User: An exposed, hydrophobic strand edge beside two arginines asks a binder to satisfy backbone, nonpolar surface and charge at once. This site belongs to a bacterial cytochrome bc1 complex Rieske iron-sulfur subunit, and the binder is a nanobody.

Target: MQQGVVALYQRCVHLGCRVPWCLSSQWFECPCHGSRYDHVGEQKRGPAPRGMDRFVVSVQGGSVFVDTKTVIIGPPIGTNTTGQDPEGPHCNGEASAG

Starting nanobody: EVQLVESGGGVVQPGGSLRLSCAASGFTSSSYDMYWYRQAAGIERELIASISYDGGTDYVKSVKGRFTISRDNSENTMYLQMNSLRAEDTGLYYCAKSPFSGDITVSYLRGLYLYWGQGTLVTVSS

This is the structural model for those sequences.
Amino acid sequence: MQQGVVALYQRCVHLGCRVPWCLSSQWFECPCHGSRYDHVGEQKRGPAPRGMDRFVVSVQGGSVFVDTKTVIIGPPIGTNTTGQDPEGPHCNGEASAG
Amino acid sequence: EVQLVESGGGVVQPGGSLRLSCAASGFTSSSYDMYWYRQAAGIERELIASISYDGGTDYVKSVKGRFTISRDNSENTMYLQMNSLRAEDTGLYYCAKSPFSGDITVSYLRGLYLYWGQGTLVTVSS
Repeated sequence: MQQGVVALYQRCVHLGCRVPWCLSSQWFECPCHGSRYDHVGEQKRGPAPRGMDRFVVSVQGGSVFVDTKTVIIGPPIGTNTTGQDPEGPHCNGEASAG
Repeated sequence: EVQLVESGGGVVQPGGSLRLSCAASGFTSSSYDMYWYRQAAGIERELIASISYDGGTDYVKSVKGRFTISRDNSENTMYLQMNSLRAEDTGLYYCAKSPFSGDITVSYLRGLYLYWGQGTLVTVSS
């Protein structure tokens, strides 16, 4: 992470489904088995065994550069550096309003 | 050079419709997750609609059922069809792109790190 920027691999750590950004909750929410991650990819709920994997990122001259050859394994379950609660209804799982 | 140019804004009566366009250049729009934001006076920018590179769409509650995001790959252009417009829909509307194609996303502070255009003004008044 550089200057508060994180580059995330947008595939679920559980079984590899694409994890879309949920507009209402402001979390990444996997539609396959209900995994949920906050905006920096920290695991919040569901079967994923860790947070989203990430890449080395740098910011130079206002541009973001990502080194996709170096994968950083996502943080363990329970990591919560943001304190981010969901900011609205979830997109995946039960009772999501959408 | 990557550019996003919004157009189609204007003045419309409540209940009316507008179609916004986001013309993309310097990249293939269909390879990226793309977004619409809006900003009313005195309010922080609000993400209202998304279309993923695989075609999935999402909307916030306040616009769901009234607004439709789509794209035309032959024109490299994304659209926002806005129906049943209300006074609270007044604001600057921006399109935005994810910084990388495919499955690489970037977050910053409490949201996505996106590149966006200059905005097009929508005014809904009687």

Advisor: Every structure and outcome here is computed, and none is measured. Numbering runs sequentially along each chain, without an antibody scheme. The nanobody's CDR3 loop pairs with the backbone of target Val6, Leu8 and Gln10, while CDR2 and the framework gather around target Leu23.

User: What does L114V do to complex formation?

Advisor: Complex formation is predicted to be favoured, so Val114 enters the working design. Neither leucine nor valine at this CDR3 position touches the target steadily, and binder Thr105 loses its contact with target Leu8. The contacts do not explain the gain.

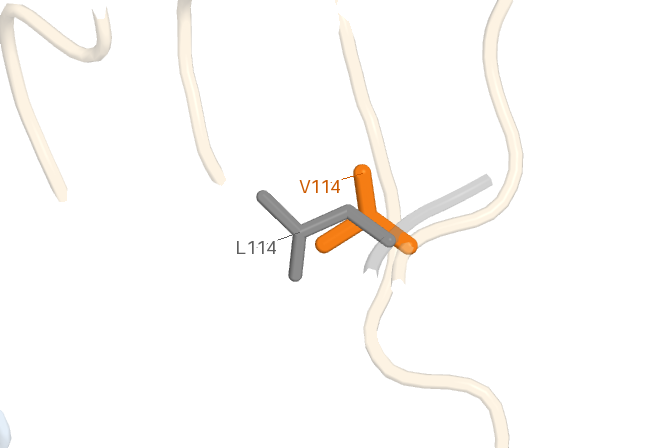
L114V, with the old side chain gray and the new one orange; target residues, blue in these close-ups, are too distant to appear. Here and below, any dashes link polar atoms that lie close in one sampled model; some don't hold up in repeat predictions, and the text doesn't count them.

User: Are F100W and G102A worth keeping together?

Advisor: No, predicted binding declines sharply. The larger ring in CDR3 keeps target Val64 and Val66 and adds Phe65, but Ala102 loses glycine's backbone hydrogen bond to target Arg18. Binder Leu112 also leaves target Phe28. Either substitution could be responsible.

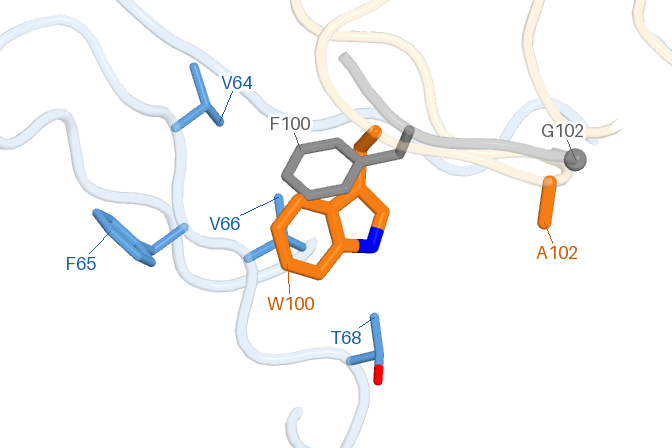
F100W and G102A with target Val64, Phe65, Val66 and Thr68.

User: Does the D58I variant bind better than the working design?

Advisor: No, it is predicted to bind far worse. In CDR2, Asp58 rests against target Leu23 and hydrogen-bonds to its backbone. Isoleucine's side chain cannot make that bond and meets target Pro20 instead. Salt bridges appear to target Arg11 and Glu94, but hydrogen bonds to Arg11 and Arg18 disappear, suggesting that the aspartate helps position the binder.

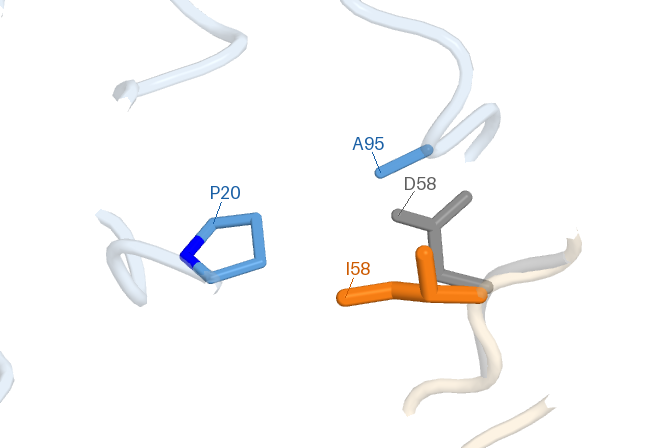
D58I with target Pro20 and Ala95, the old binder overlaid on the new pose.

User: Does T105F help, hurt or do neither?

Advisor: It hurts predicted binding. This CDR3 residue still pairs with target Leu8, and the ring adds target Trp21 to its contacts with Gln10 and Phe28. However, binder Val106 loses target Ala7 and binder Leu112 loses target Phe28, so the ring may crowd its neighbours.

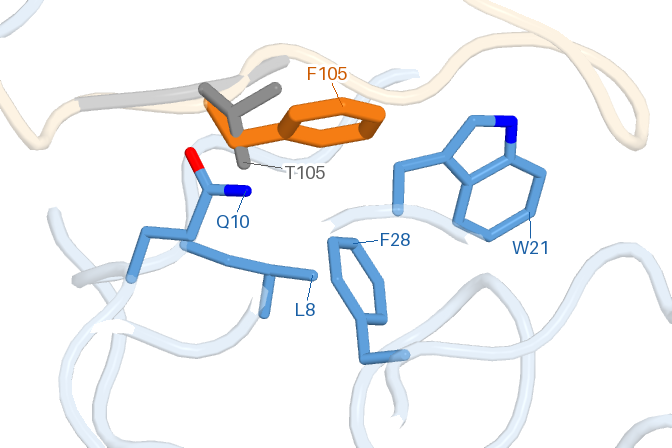
T105F with target Leu8, Gln10, Trp21 and Phe28.

User: Which way does affinity move with I104N?

Advisor: Steeply downward, by prediction. Ile104 in CDR3 lies against target Phe55, whereas the variant cannot be placed reliably on the target. A polar amide is probably a poor partner for that aromatic surface.

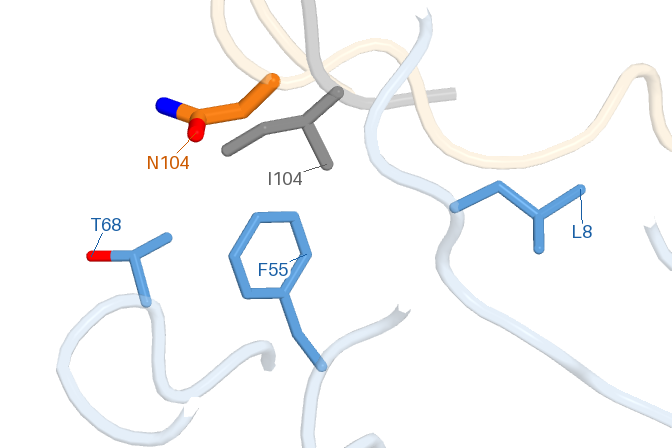
I104N laid onto the earlier pose, with target Leu8, Phe55 and Thr68.

User: How do Y53E and V106I affect complex formation?

Advisor: It is predicted to be disfavoured. In CDR2, Glu53 gains a salt bridge with target Arg18 but gives up tyrosine's hydrogen bond to target Arg11. In CDR3, Ile106 touches target Ala7 and Val64 just as valine does. The two effects cannot be separated.

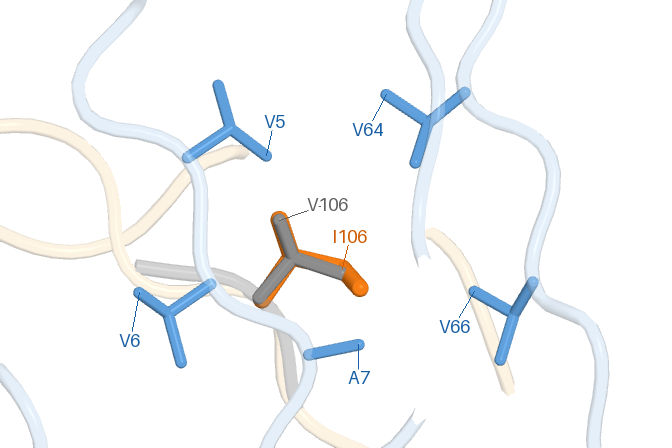
V106I with target Val5, Val6, Ala7, Val64 and Val66.

User: Would L109R with R110G be worth adopting?

Advisor: Yes, predicted binding improves, and both join the working design. The backbone hydrogen bond to target His39 passes from CDR3 position 109 to Gly110, while Arg109 only grazes target Gly4 and His39. Glycine, replacing an arginine that makes little contact, may let the loop turn more easily, though neither substitution is tested alone.

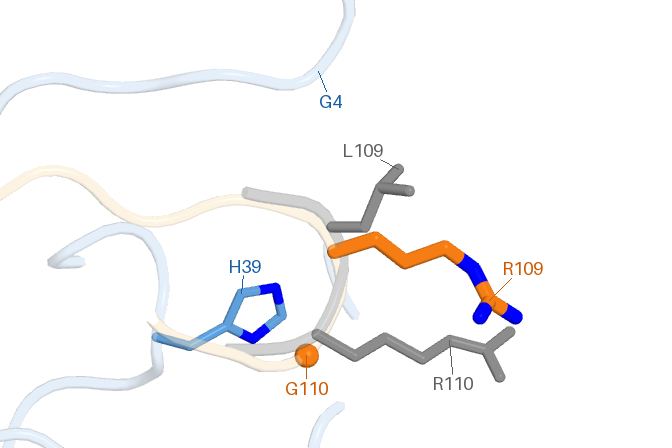
L109R and R110G with target Gly4 and His39.

User: Compared with the working design, do D103E and L112H improve binding?

Advisor: No, modelled binding falls greatly. In CDR3, Asp103 forms salt bridges with target Arg11 and Arg18, whereas glutamate keeps only the one to Arg11. Binder His112 retains leucine's contacts with target Trp21 and Phe28 but is more polar. Binder Gly110 also loses its bond to target His39.

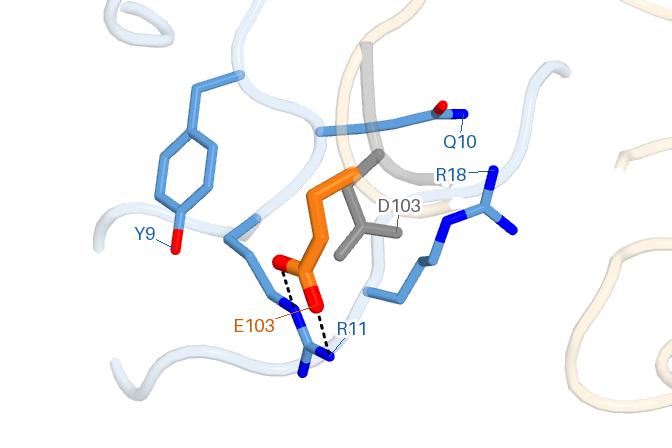
D103E with target Tyr9, Gln10, Arg11 and Arg18.

User: Rate T105V with S107M: helpful, harmful or neutral?

Advisor: Helpful to predicted binding, and both are carried forward. In CDR3, Val105 keeps threonine's contacts with target Leu8, Gln10 and Phe28. Met107 gives up serine's hydrogen bond to target His39 but spreads across target Val6, Trp21, Phe28 and His39. Added hydrophobic burial plausibly outweighs the losses, which include binder Gly110's hydrogen bond and binder Leu112's contact with target Phe28. The credit belongs to the pair.

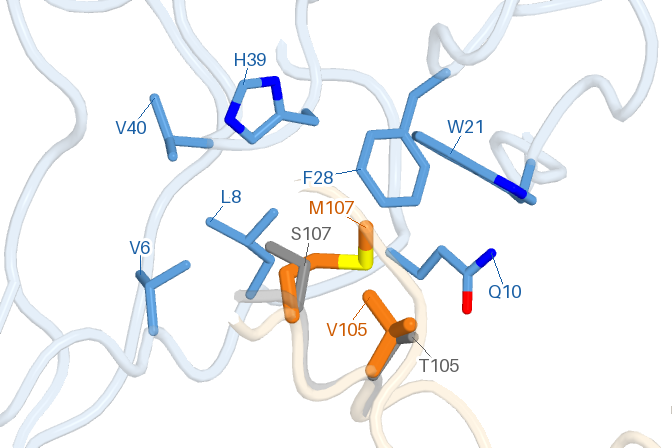
T105V and S107M with target Val6, Leu8, Gln10, Trp21, Phe28 and His39.

User: Where does affinity go with D103E alone?

Advisor: Downward, in the prediction. Glutamate again keeps the salt bridge to target Arg11 and loses that to Arg18, and binder Tyr53 and Gly102 lose their hydrogen bonds to those arginines. The charge is unchanged, so the extra methylene probably misplaces the carboxylate.

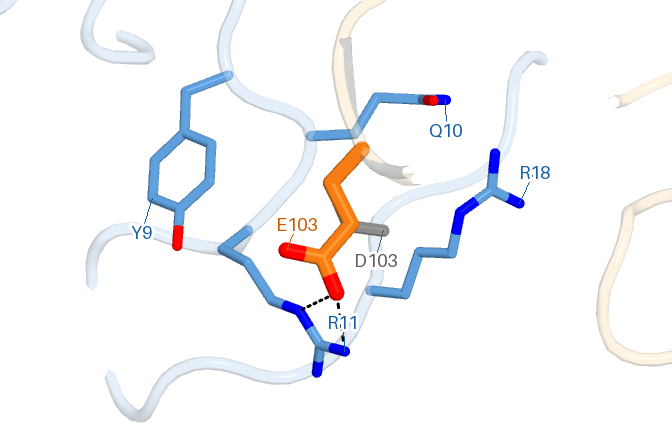
D103E with target Tyr9, Gln10, Arg11 and Arg18.

User: Predict the effect of D33N and L112D on complex formation.

Advisor: It is predicted to be strongly disfavoured. In CDR1, neutral Asn33 loses the salt bridge to target Arg18 and only brushes target Gln10. Binder Asp103 loses its bridge to that arginine too, and charged Asp112 abandons leucine's contact with target Trp21. Both the charged and the nonpolar losses may contribute.

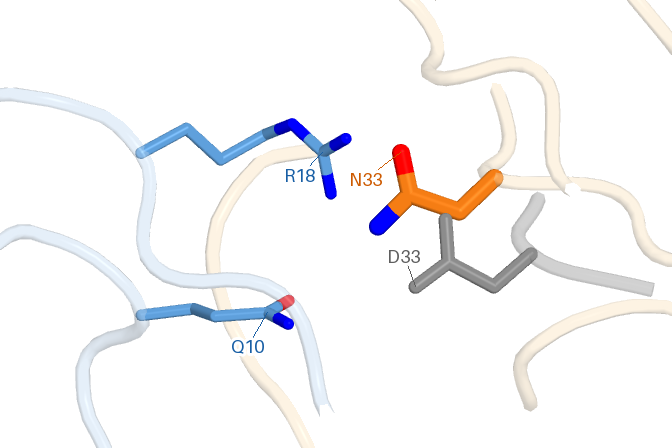
D33N with target Gln10 and Arg18.

User: Is M107G with R109L worth keeping?

Advisor: No, expected binding drops sharply. Binder Gly107 preserves backbone pairing with target Val6 but has no side chain to cover target Val6, Trp21, Phe28 and His39. Binder position 109 makes only glancing contact either way, so losing methionine is the likelier cause, although it is not isolated.

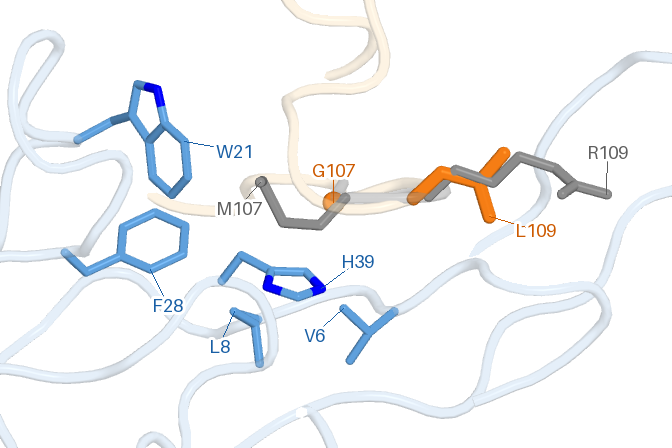
M107G and R109L with target Val6, Leu8, Trp21, Phe28 and His39.

User: Does the variant with S98N and G111K improve on the working design?

Advisor: No, predicted binding is on a par, and neither is adopted. Both CDR3 positions lack lasting target contact before and after, although binder Met107 loses its packing against target Val6.

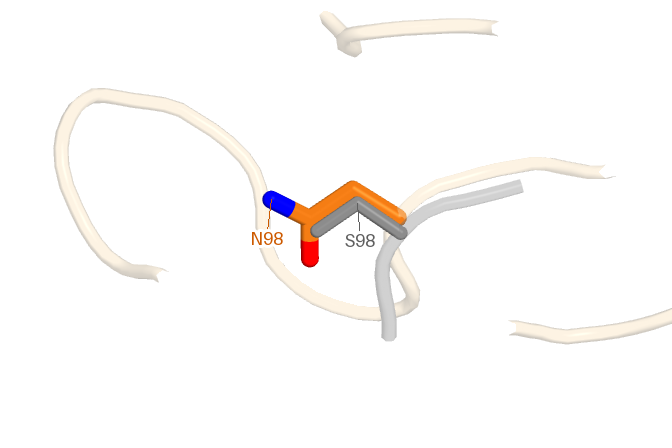
S98N, with no target residue near enough to show.

User: How do Y59H and F100M rate?

Advisor: Neutral for predicted binding, so the working design stands. CDR2 position 59 skims target Leu23 with either ring. Binder Met100 keeps target Val66 but loses Val64, which binder Pro99 now touches and binder Tyr115 hydrogen-bonds, perhaps in compensation.

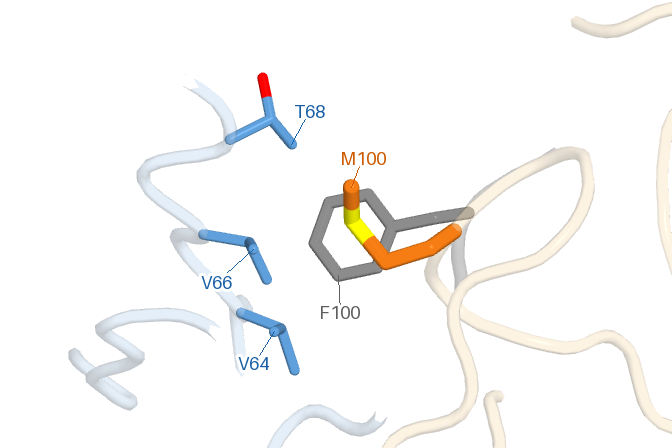
F100M with target Val64, Val66 and Thr68.

User: In which direction does D103V move affinity?

Advisor: Far downward, as modelled. Valine cannot form salt bridges with target Arg11 and Arg18, and it settles against target Ala7 and Phe55 as the pose shifts. The strand pairing slips by one residue: binder Gly102 now pairs with target Gln10, and binder Ile104 with target Leu8. This suggests that the carboxylate helps hold CDR3 in register.

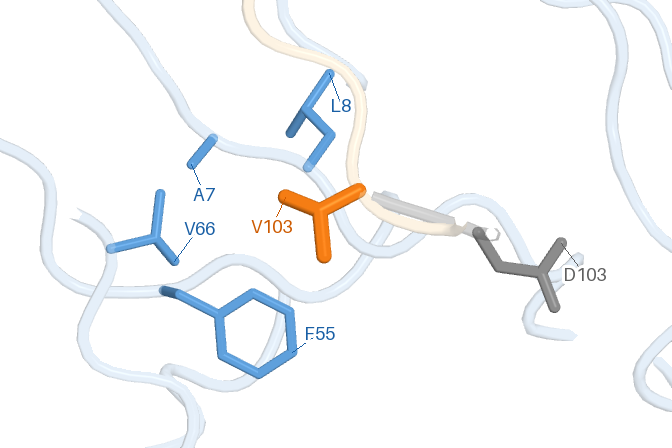
D103V with target Ala7, Leu8, Phe55 and Val66, the old binder overlaid on the new pose.

User: What happens to complex formation with I104Y and V105I?

Advisor: It is predicted to be disfavoured. Binder Tyr104 keeps target Phe55 and adds Thr68, while binder Ile105 retains all of valine's partners. The contacts leave the decline unexplained, though the extra bulk may fit less well.

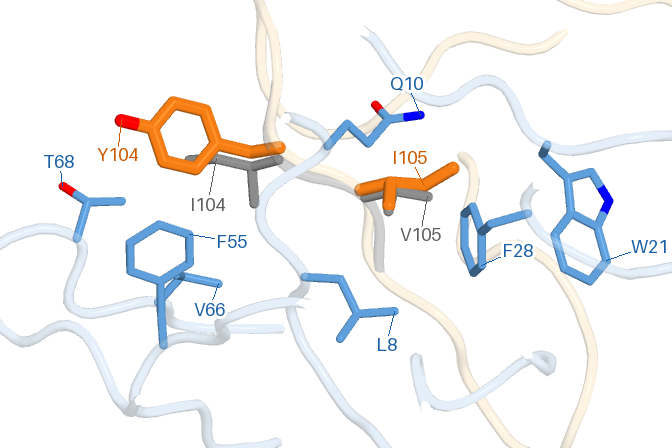
I104Y and V105I with target Leu8, Gln10, Phe28, Phe55 and Thr68.

User: Would L112S be worth adopting?

Advisor: No, predicted binding is much weaker. Small, polar serine loses leucine's contact with target Trp21. Farther away, binder Tyr53, Val60 and Gly102 lose interactions with target Arg11, Leu23 and Arg18, respectively, so the leucine may steady the wider interface.

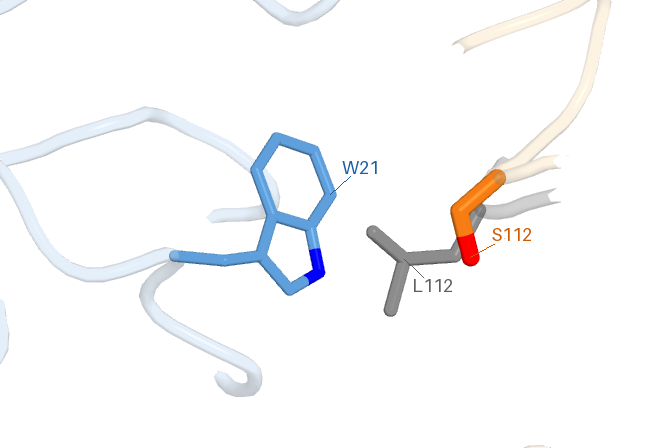
L112S with target Trp21.

User: Does G111K alone improve binding over the working design?

Advisor: No, computed binding is about the same, so glycine stays. Neither residue engages the target consistently, and a new contact between binder Ile104 and target Thr68 brings no evident benefit.

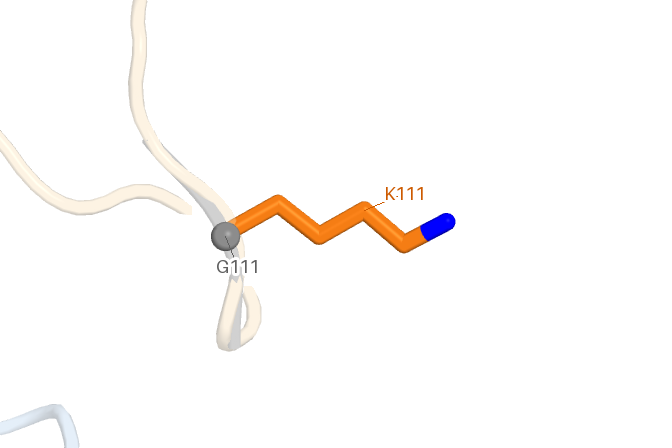
G111K, with no target residue near enough to show.

User: Which design is best overall?

Advisor: The one carrying T105V, S107M, L109R, R110G and L114V. It is predicted to bind far better than the start, with a confidently modelled interface.

Final nanobody: EVQLVESGGGVVQPGGSLRLSCAASGFTSSSYDMYWYRQAAGIERELIASISYDGGTDYVKSVKGRFTISRDNSENTMYLQMNSLRAEDTGLYYCAKSPFSGDIVVMYRGGLYVYWGQGTLVTVSS

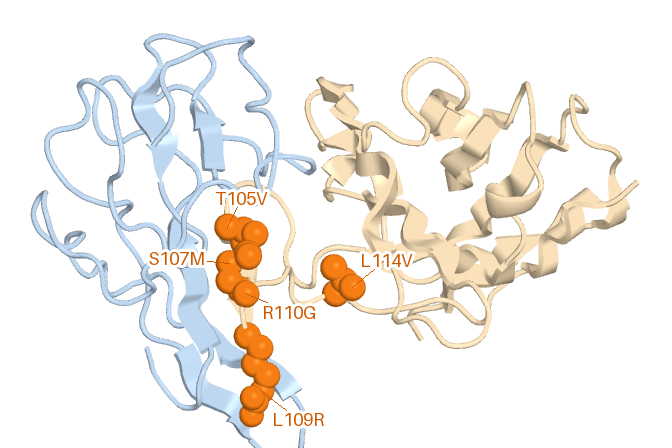
The final complex, with the target pale blue, the binder pale orange and the substituted side chains as orange spheres.

User: What does this target want from a binder?

Advisor: The predictions favour a CDR3 strand whose positions 103, 105 and 107 pair with target Gln10, Leu8 and Val6. At the charged end, they prefer binder Asp103 bridging target Arg11 and Arg18, accompanied by binder Asp33, Tyr53 and Gly102. Binder Asp58 supplies a hydrogen bond to the backbone of target Leu23.

On the nonpolar surface, they favour binder Ile104 against target Phe55, compact Val105 and flexible Met107 over target Phe28, and Leu112 against target Trp21. Binder positions 98 and 111 appear tolerant of the changes tried. The predictions discourage lengthening or neutralising Asp103, placing isoleucine at 58, putting polar side chains at 104 or 112 and adding a ring at 105, and probably also removing the side chain at 107.